Scientist: What stands out on this target is a leucine perched on a loop, with a threonine on one side and a proline and an arginine on the other. The target is a gamma-glutamylcyclotransferase family protein from Gammaproteobacteria, and the starting binder is a nanobody. Here are both chains, each numbered straight along its sequence.
Target: MSDRVFVYGTLRRGEVNHHLMSGAEYCGEHVTLPRYRMIHLGAYPGVVEGGNTAIVGEIYRVNGQQFTQLDRLEDYPRLYNRKLIPTPWGSAWIYTYRGVRNGRPVIPGGDWLGQQRPGPFSLY
Starting binder: QVQLQQSGGGLVQAGGSLRLSCAASGRTSSVYAVGWFRQAPGKEREFVGGIYIKSGDTTYADSVRGRFTISRDDAKATVYLQMNSLKPEDTAVYYCATVLVWYRRGIRQVEYIWGQGTQVTVSS

In silico complex, binder last:
Amino acid sequence: MSDRVFVYGTLRRGEVNHHLMSGAEYCGEHVTLPRYRMIHLGAYPGVVEGGNTAIVGEIYRVNGQQFTQLDRLEDYPRLYNRKLIPTPWGSAWIYTYRGVRNGRPVIPGGDWLGQQRPGPFSLY
Amino acid sequence: QVQLQQSGGGLVQAGGSLRLSCAASGRTSSVYAVGWFRQAPGKEREFVGGIYIKSGDTTYADSVRGRFTISRDDAKATVYLQMNSLKPEDTAVYYCATVLVWYRRGIRQVEYIWGQGTQVTVSS
Repeated sequence: MSDRVFVYGTLRRGEVNHHLMSGAEYCGEHVTLPRYRMIHLGAYPGVVEGGNTAIVGEIYRVNGQQFTQLDRLEDYPRLYNRKLIPTPWGSAWIYTYRGVRNGRPVIPGGDWLGQQRPGPFSLY
Repeated sequence: QVQLQQSGGGLVQAGGSLRLSCAASGRTSSVYAVGWFRQAPGKEREFVGGIYIKSGDTTYADSVRGRFTISRDDAKATVYLQMNSLKPEDTAVYYCATVLVWYRRGIRQVEYIWGQGTQVTVSS
């Protein structure tokens, strides 16, 4: 069982929930294969299977308490599921969104931080 | 600037084998990962397998695990999909896709380039 997580949203460096990664070992940045879609859920993103987008994120090694906190934050397994993906540091967990996605905007670049621009799709 | 040329494919009887090629030219040092995808008529494009260039790590969809193998020839900047024990349900247009990662003035750039597609037809 892997102790690495791939974070692509509010857990990333500089984001509102990053404090939950305090003390976790930062491994590096990673870009997935383009097999996903990132959707805008308001205050956070969701990644779903079946699109043509690579997801930009960060890899951390977490302890058991942190992993439990991440599962709680993501409301696993109800709101988000998780699966293993390969990374340069070995297998890592990605959380995949399970909720309603009809009518939600797509984030076409697959990078939550890269979509923070002024305009009609800006969070603020 | 990376261009992709796919080759291989064609008609084969069930149980047979084919090898697809995805050759990159241009600034190939920016190629981070290569994925293989397929799309059968009336179906969504689905992930088949992929390779991360630096690590050599491969991953496969469950439907092809044990039958398909991804390899590479770094000197030719080419990735191969070896398809063995082919079944009629493997009939599809196969695409390679590259994830390019490079830096401009310290800022990460991510780009995806899709091959033109090649038809694979498996007769019973």

Colleague: That leucine is the target's Leu33, between Thr32 and Pro34-Arg35. In the starting model, the binder's Ala33, Phe47 and Tyr52 all rest against it. Nearby lie the strand residues Glu29, His30 and Val31, and a proline-rich stretch from Pro86 to Pro88. Keep in mind that nothing here comes from the bench: the structures and every effect on binding are a model's predictions.

Scientist: The first step is D57L, in CDR2. Does it help or hurt the binder's binding to the target?

Colleague: Helps, the model predicts, by a clear margin. Asp57 only grazes the target's Thr87, while Leu57 packs against Pro86 and Thr87. A nonpolar side chain probably suits that proline better than a charged one. The binder's Tyr32 also gains an H-bond to the backbone of Val31. D57L goes into the template.

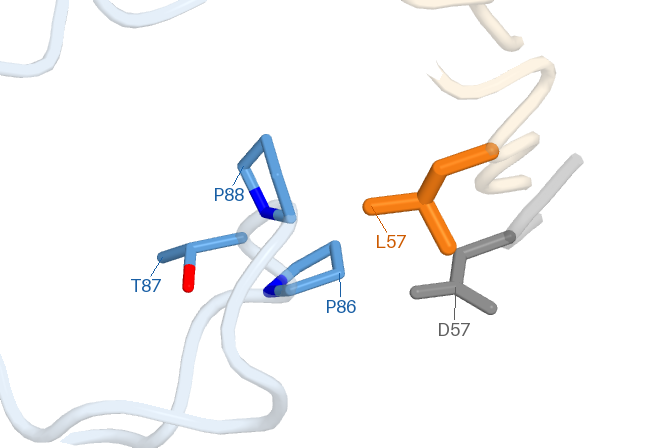
D57L in close-up, with the old side chain in gray, the new one in orange and the target's Pro86, Thr87 and Pro88 in blue. In every panel, a dashed line is a polar contact in that particular model; some don't hold up in repeat predictions, and the text doesn't count them.

Scientist: Next is V99I/V110Y, two mutations in CDR3. Is the binder weaker or stronger with them?

Colleague: Weaker, and by a lot, according to the prediction. In the template, Val99 packs on the target's Pro34 and Val110 on Val31. The model can't settle on a reliable placement for either new side chain. Both are larger than valine, so crowding is a fair guess, but the pair can't be split. The template stays as it is.

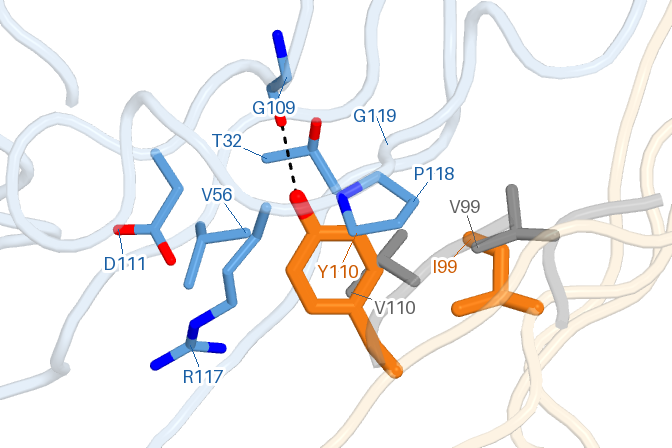
V99I/V110Y in close-up, with the target's Thr32, Val56, Gly109, Asp111, Arg117, Pro118 and Gly119.

Scientist: Before I put Y112R on the order sheet, tell me: does this CDR3 mutation hurt binding to the target?

Colleague: Yes, binding is expected to suffer badly. Tyr112 lies over the target's Thr53 and Ala54 and H-bonds to the backbone of Ala54. Arg112 has no trustworthy pose, so its contacts are unknown. A likely reason is that a positive charge gains little from this uncharged patch. The mutation is dropped.

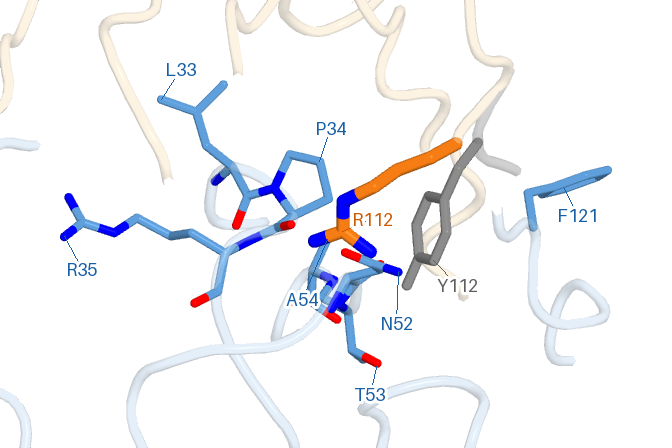
Y112R laid onto the earlier design's pose, with the target's Leu33, Pro34, Arg35, Asn52, Thr53, Ala54 and Phe121.

Scientist: Then G50K/V99T, one mutation in CDR2 and one in CDR3. Does the pair help or hurt?

Colleague: Hurts, with a large predicted loss. Gly50 makes only slight contact with the target's Leu33, and Val99 packs on Pro34. Neither replacement is placed with confidence. Lysine brings length and charge to a spot that had no side chain, which may be the trouble, though V99T could share the blame. The template doesn't change.

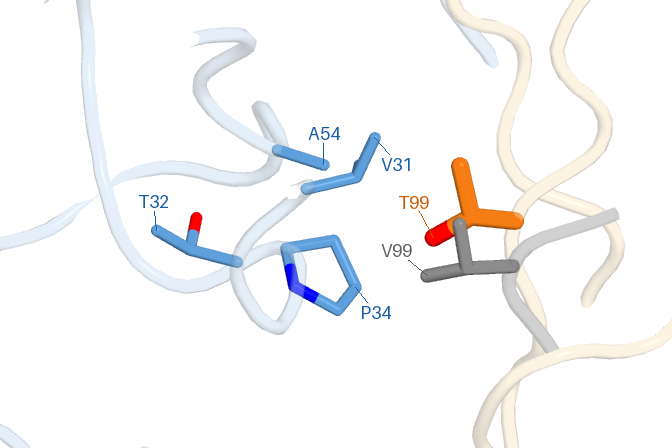
V99T laid onto the earlier design's pose, with the target's Val31, Thr32, Pro34 and Ala54.

Scientist: Now Y32W/G35Q, both in CDR1. Weaker or stronger?

Colleague: Much weaker, by the model's estimate. Tyr32 packs on the target's Val31, H-bonds to its backbone and also H-bonds to His30. Gly35 just brushes Leu33. The new side chains have no dependable pose. Tryptophan lacks tyrosine's hydroxyl, which may matter here, but G35Q changes at the same time, so the cause stays open. Neither is kept.

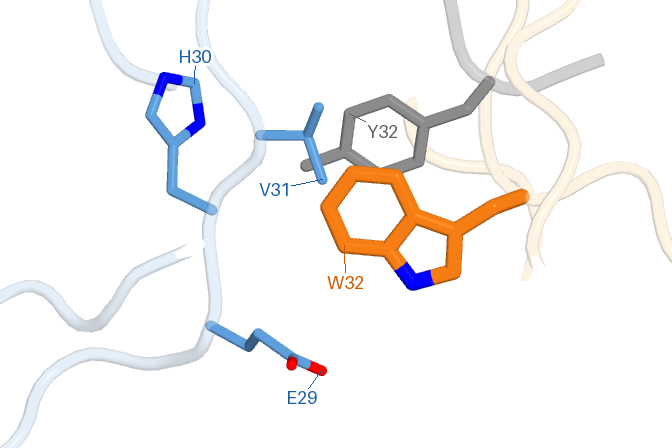
Y32W in close-up, with the target's Glu29, His30 and Val31.

Scientist: Before Y52W/R108L goes on the order sheet: does it hurt binding? The first is in CDR2, the second in CDR3.

Colleague: No, it is predicted to help, and plainly. Tyr52 packs on the target's His30 and Leu33, with H-bonds to His30 and to the backbone of Leu33. Trp52 spreads over His30, Thr32, Leu33 and Pro86 and H-bonds to the backbone of Val31. Arg108 gives up a salt bridge with Glu29, and also its place close to the like-charged Arg12; Leu108 packs on Val56 instead. Val99 now reaches Ala54 as well, while Tyr32 loses its H-bond to His30. Wider nonpolar contact may explain the gain, but the two mutations can't be credited separately. Both join the template.

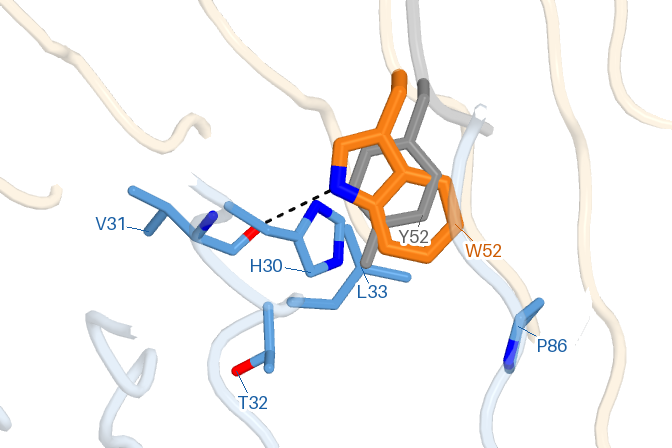
Y52W in close-up, with the target's His30, Val31, Thr32, Leu33 and Pro86.

Scientist: On that template, G35Q/Y112R. Does it help or hurt?

Colleague: Hurts, and the predicted drop is large. Gly35 still only skims the target's Leu33. Tyr112 packs on Thr53 and Ala54 and H-bonds to the backbone of Ala54 and Gly109. Neither new side chain is modelled reliably. Y112R was predicted to be costly by itself on an earlier template, so its charge may be enough to explain this; what G35Q adds is unclear. The template holds.

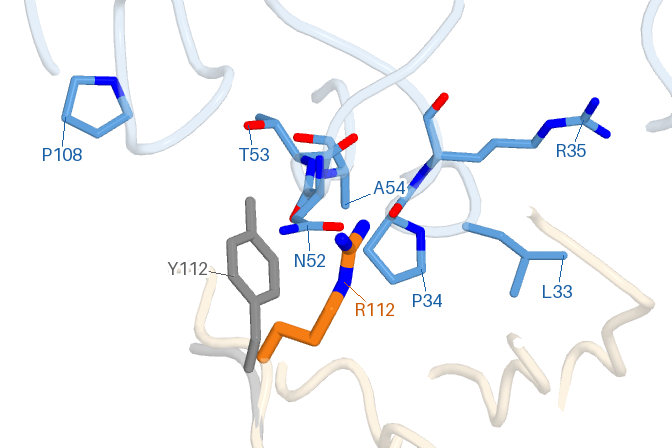
Y112R laid onto the earlier design's pose, with the target's Leu33, Pro34, Arg35, Asn52, Thr53, Ala54 and Pro108.

Scientist: Y32F removes a single hydroxyl in CDR1. Is the binder weaker or stronger?

Colleague: Far weaker, in the prediction. Phe32 still packs on the target's Val31, but the H-bond to that residue's backbone is gone. Since this is a lone mutation, the lost hydroxyl is the likely root. There are knock-on shifts too: the binder's Phe37 lets go of Arg35, and Tyr112 swaps its H-bond to the backbone of Gly109 for packing on Pro34. Tyr32 stays.

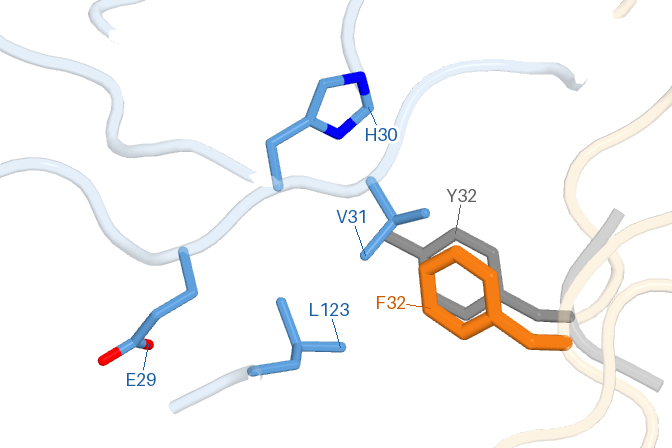
Y32F in close-up, with the target's Glu29, His30, Val31 and Leu123.

Scientist: Before I order G35Y, also in CDR1, tell me: does it hurt binding to the target?

Colleague: Yes, severely, if the model is right. Gly35 has little more than a glancing contact with the target's Leu33, and Tyr35 gets no confident placement. The probable problem is size: a large ring now has to fit where there was no side chain at all. Gly35 is retained.

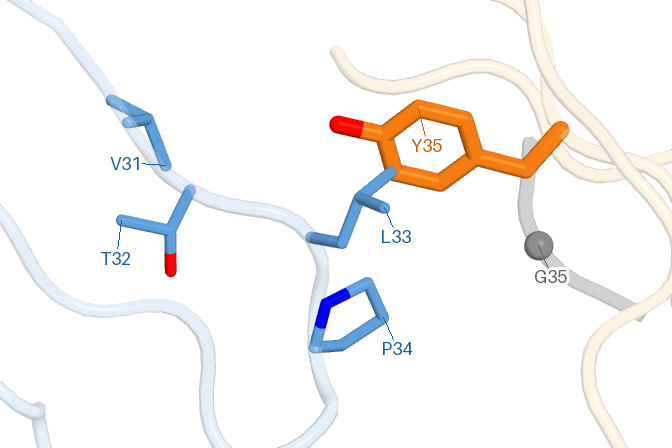
G35Y in close-up, with the target's Val31, Thr32, Leu33 and Pro34.

Scientist: S55G trims a CDR2 side chain. Help or hurt?

Colleague: Hurts, by a clear but not drastic predicted margin. Ser55 packs on the target's Pro88, and Gly55 has no lasting contact with the target. Losing even that small side chain seems to cost something. Ser55 remains in the template.

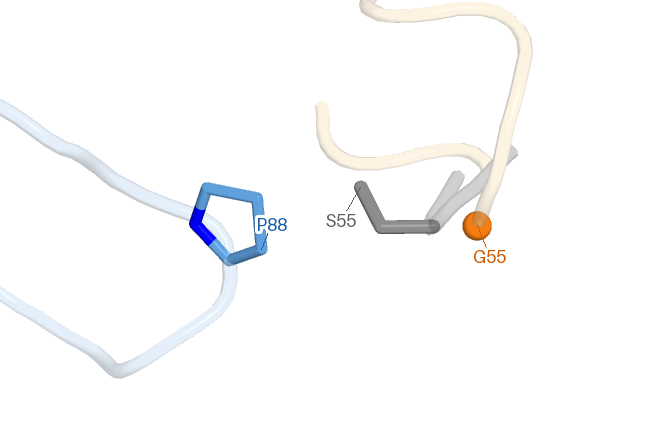
S55G in close-up, with the target's Pro88.

Scientist: T59I/V99H pairs CDR2 with CDR3. Weaker or stronger?

Colleague: Weaker again, with a large computed loss. Thr59 packs on the target's Pro86, and Val99 on Pro34 and Ala54. The model is unsure where either replacement sits. Histidine is bigger and more polar than valine, a doubtful match for Pro34 and Ala54, but T59I may contribute. Neither mutation is carried forward.

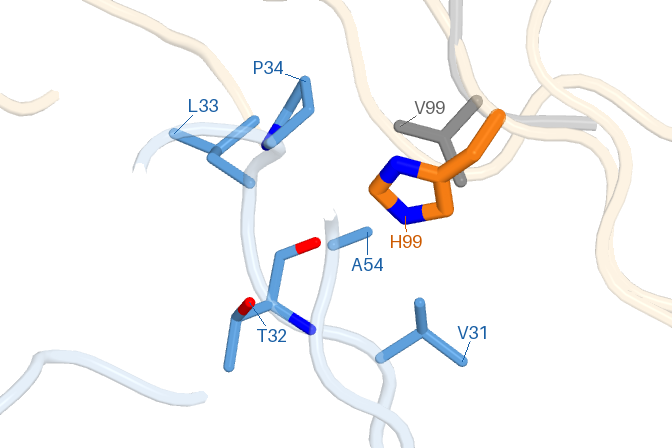
V99H in close-up, with the target's Val31, Thr32, Leu33, Pro34 and Ala54.

Scientist: Before V34I/L108D goes on the order sheet, does it hurt binding? That's CDR1 and CDR3.

Colleague: Yes, the model expects a heavy loss. Val34 makes marginal contact with the target's Leu33, while Leu108 packs on Val56. Neither new pose can be trusted. Aspartate would put a negative charge near the target's Glu29, which probably repels it, though V34I isn't tested apart. The template is unchanged.

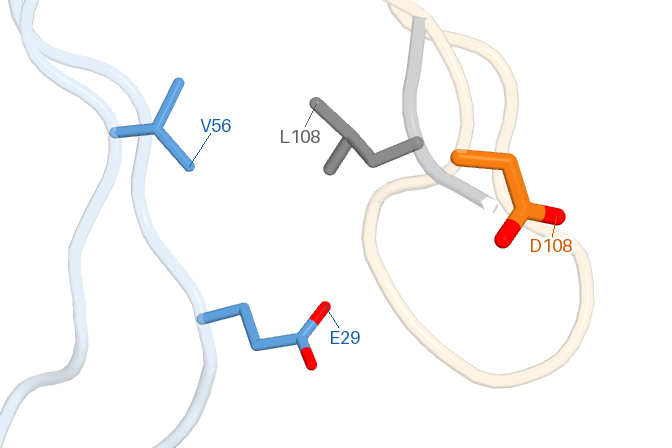
L108D in close-up, with the target's Glu29 and Val56.

Scientist: What about the opposite charge there, in S55I/L108K? Does it help or hurt?

Colleague: Hurts, and again the predicted loss is large. Yet Ile55 still packs on the target's Pro88, and Lys108 keeps Val56 while adding a salt bridge with Glu29. These contacts don't explain the result, and the pair leaves the culprit unknown. Ser55 and Leu108 stay.

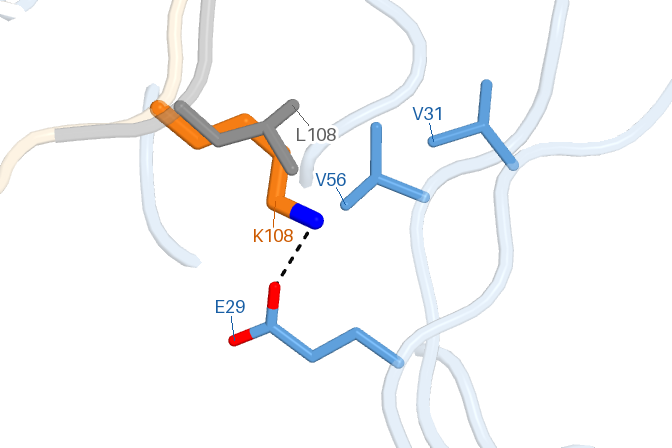
L108K in close-up, with the target's Glu29, Val31 and Val56.

Scientist: G35Y/W52S, in CDR1 and CDR2. Weaker or stronger?

Colleague: Much weaker, the prediction says. Trp52 covers the target's His30, Thr32, Leu33 and Pro86 and H-bonds to the backbone of Val31. Serine is too small to cover all that, but its pose is uncertain, as is Tyr35's. G35Y was already predicted to be very harmful alone, so W52S can't be judged from this step. The template keeps Gly35 and Trp52.

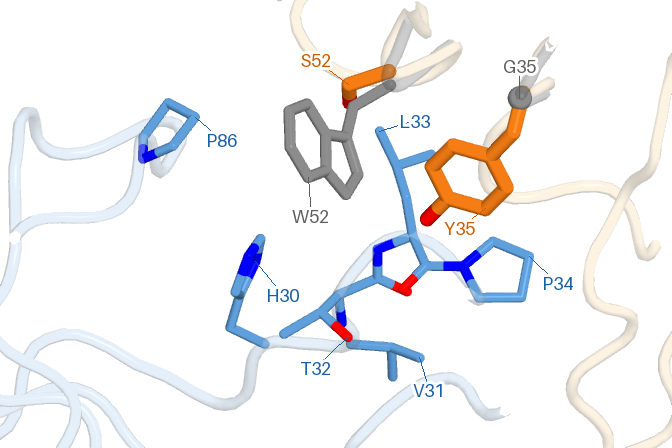
G35Y/W52S laid onto the earlier design's pose, with the target's His30, Val31, Thr32, Leu33, Pro34 and Pro86.

Scientist: Before E111T/Y112T, side by side in CDR3, goes on the order sheet: does it hurt binding to the target?

Colleague: No, it is predicted to help, by a plain margin. Residue 111 has no steady contact with the target before or after. Tyr112 gives up its packing on Thr53 and Ala54 and its H-bonds to the backbone of Ala54 and Gly109; Thr112 packs on Pro34 instead. The binder's Arg45 gains an H-bond to the backbone of Gly51. On contacts alone the gain isn't obvious, and the two mutations can't be separated. Both enter the template.

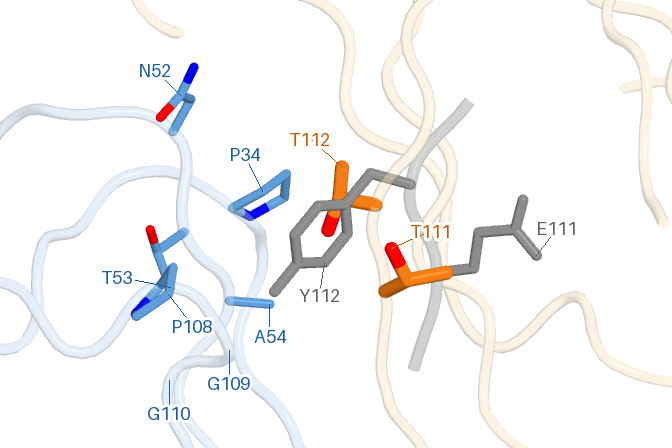
E111T/Y112T in close-up, with the target's Pro34, Asn52, Thr53, Ala54, Pro108, Gly109 and Gly110.

Scientist: So which design comes out on top?

Colleague: This one, carrying Y52W/D57L/R108L/E111T/Y112T. It is predicted to bind far better than the start.
Best design: QVQLQQSGGGLVQAGGSLRLSCAASGRTSSVYAVGWFRQAPGKEREFVGGIWIKSGLTTYADSVRGRFTISRDDAKATVYLQMNSLKPEDTAVYYCATVLVWYRRGILQVTTIWGQGTQVTVSS

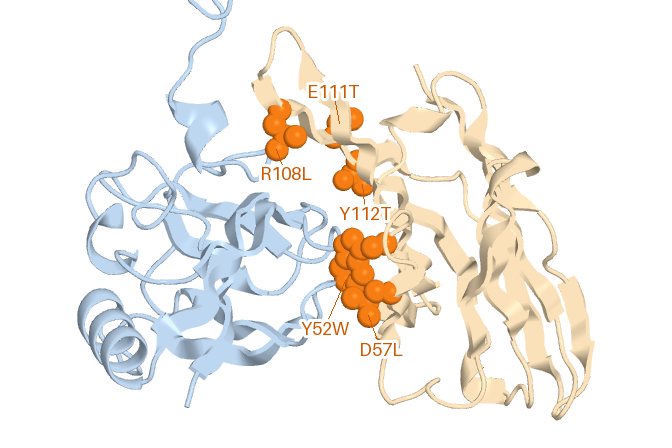
The whole final complex, with the target in pale blue, the binder in pale orange and the side chains that differ from the start as orange spheres.

Scientist: What does this target want from a binder, then?

Colleague: The predictions favor a broad aromatic at 52, lying across the target's His30, Thr32, Leu33 and Pro86, though Trp52 arrived together with R108L. Beside it, a nonpolar residue at 57 suits Pro86 and Thr87, and that gain stands on its own. Keep Ser55 on Pro88. At 32, keep tyrosine: it needs its hydroxyl as well as its ring.

Position 35 should stay glycine, since tyrosine there is costly by itself. At 99, valine sits well against Pro34 and Ala54; isoleucine, threonine and histidine all accompany losses, but always with a second mutation. Avoid arginine at 112, where threonine does better alongside E111T. At 108, leucine on Val56 is the current choice, and a salt bridge to Glu29 is no guarantee of a gain. The framework's Phe37 and Phe47, against Leu33, Pro34 and Arg35, look useful but haven't been varied.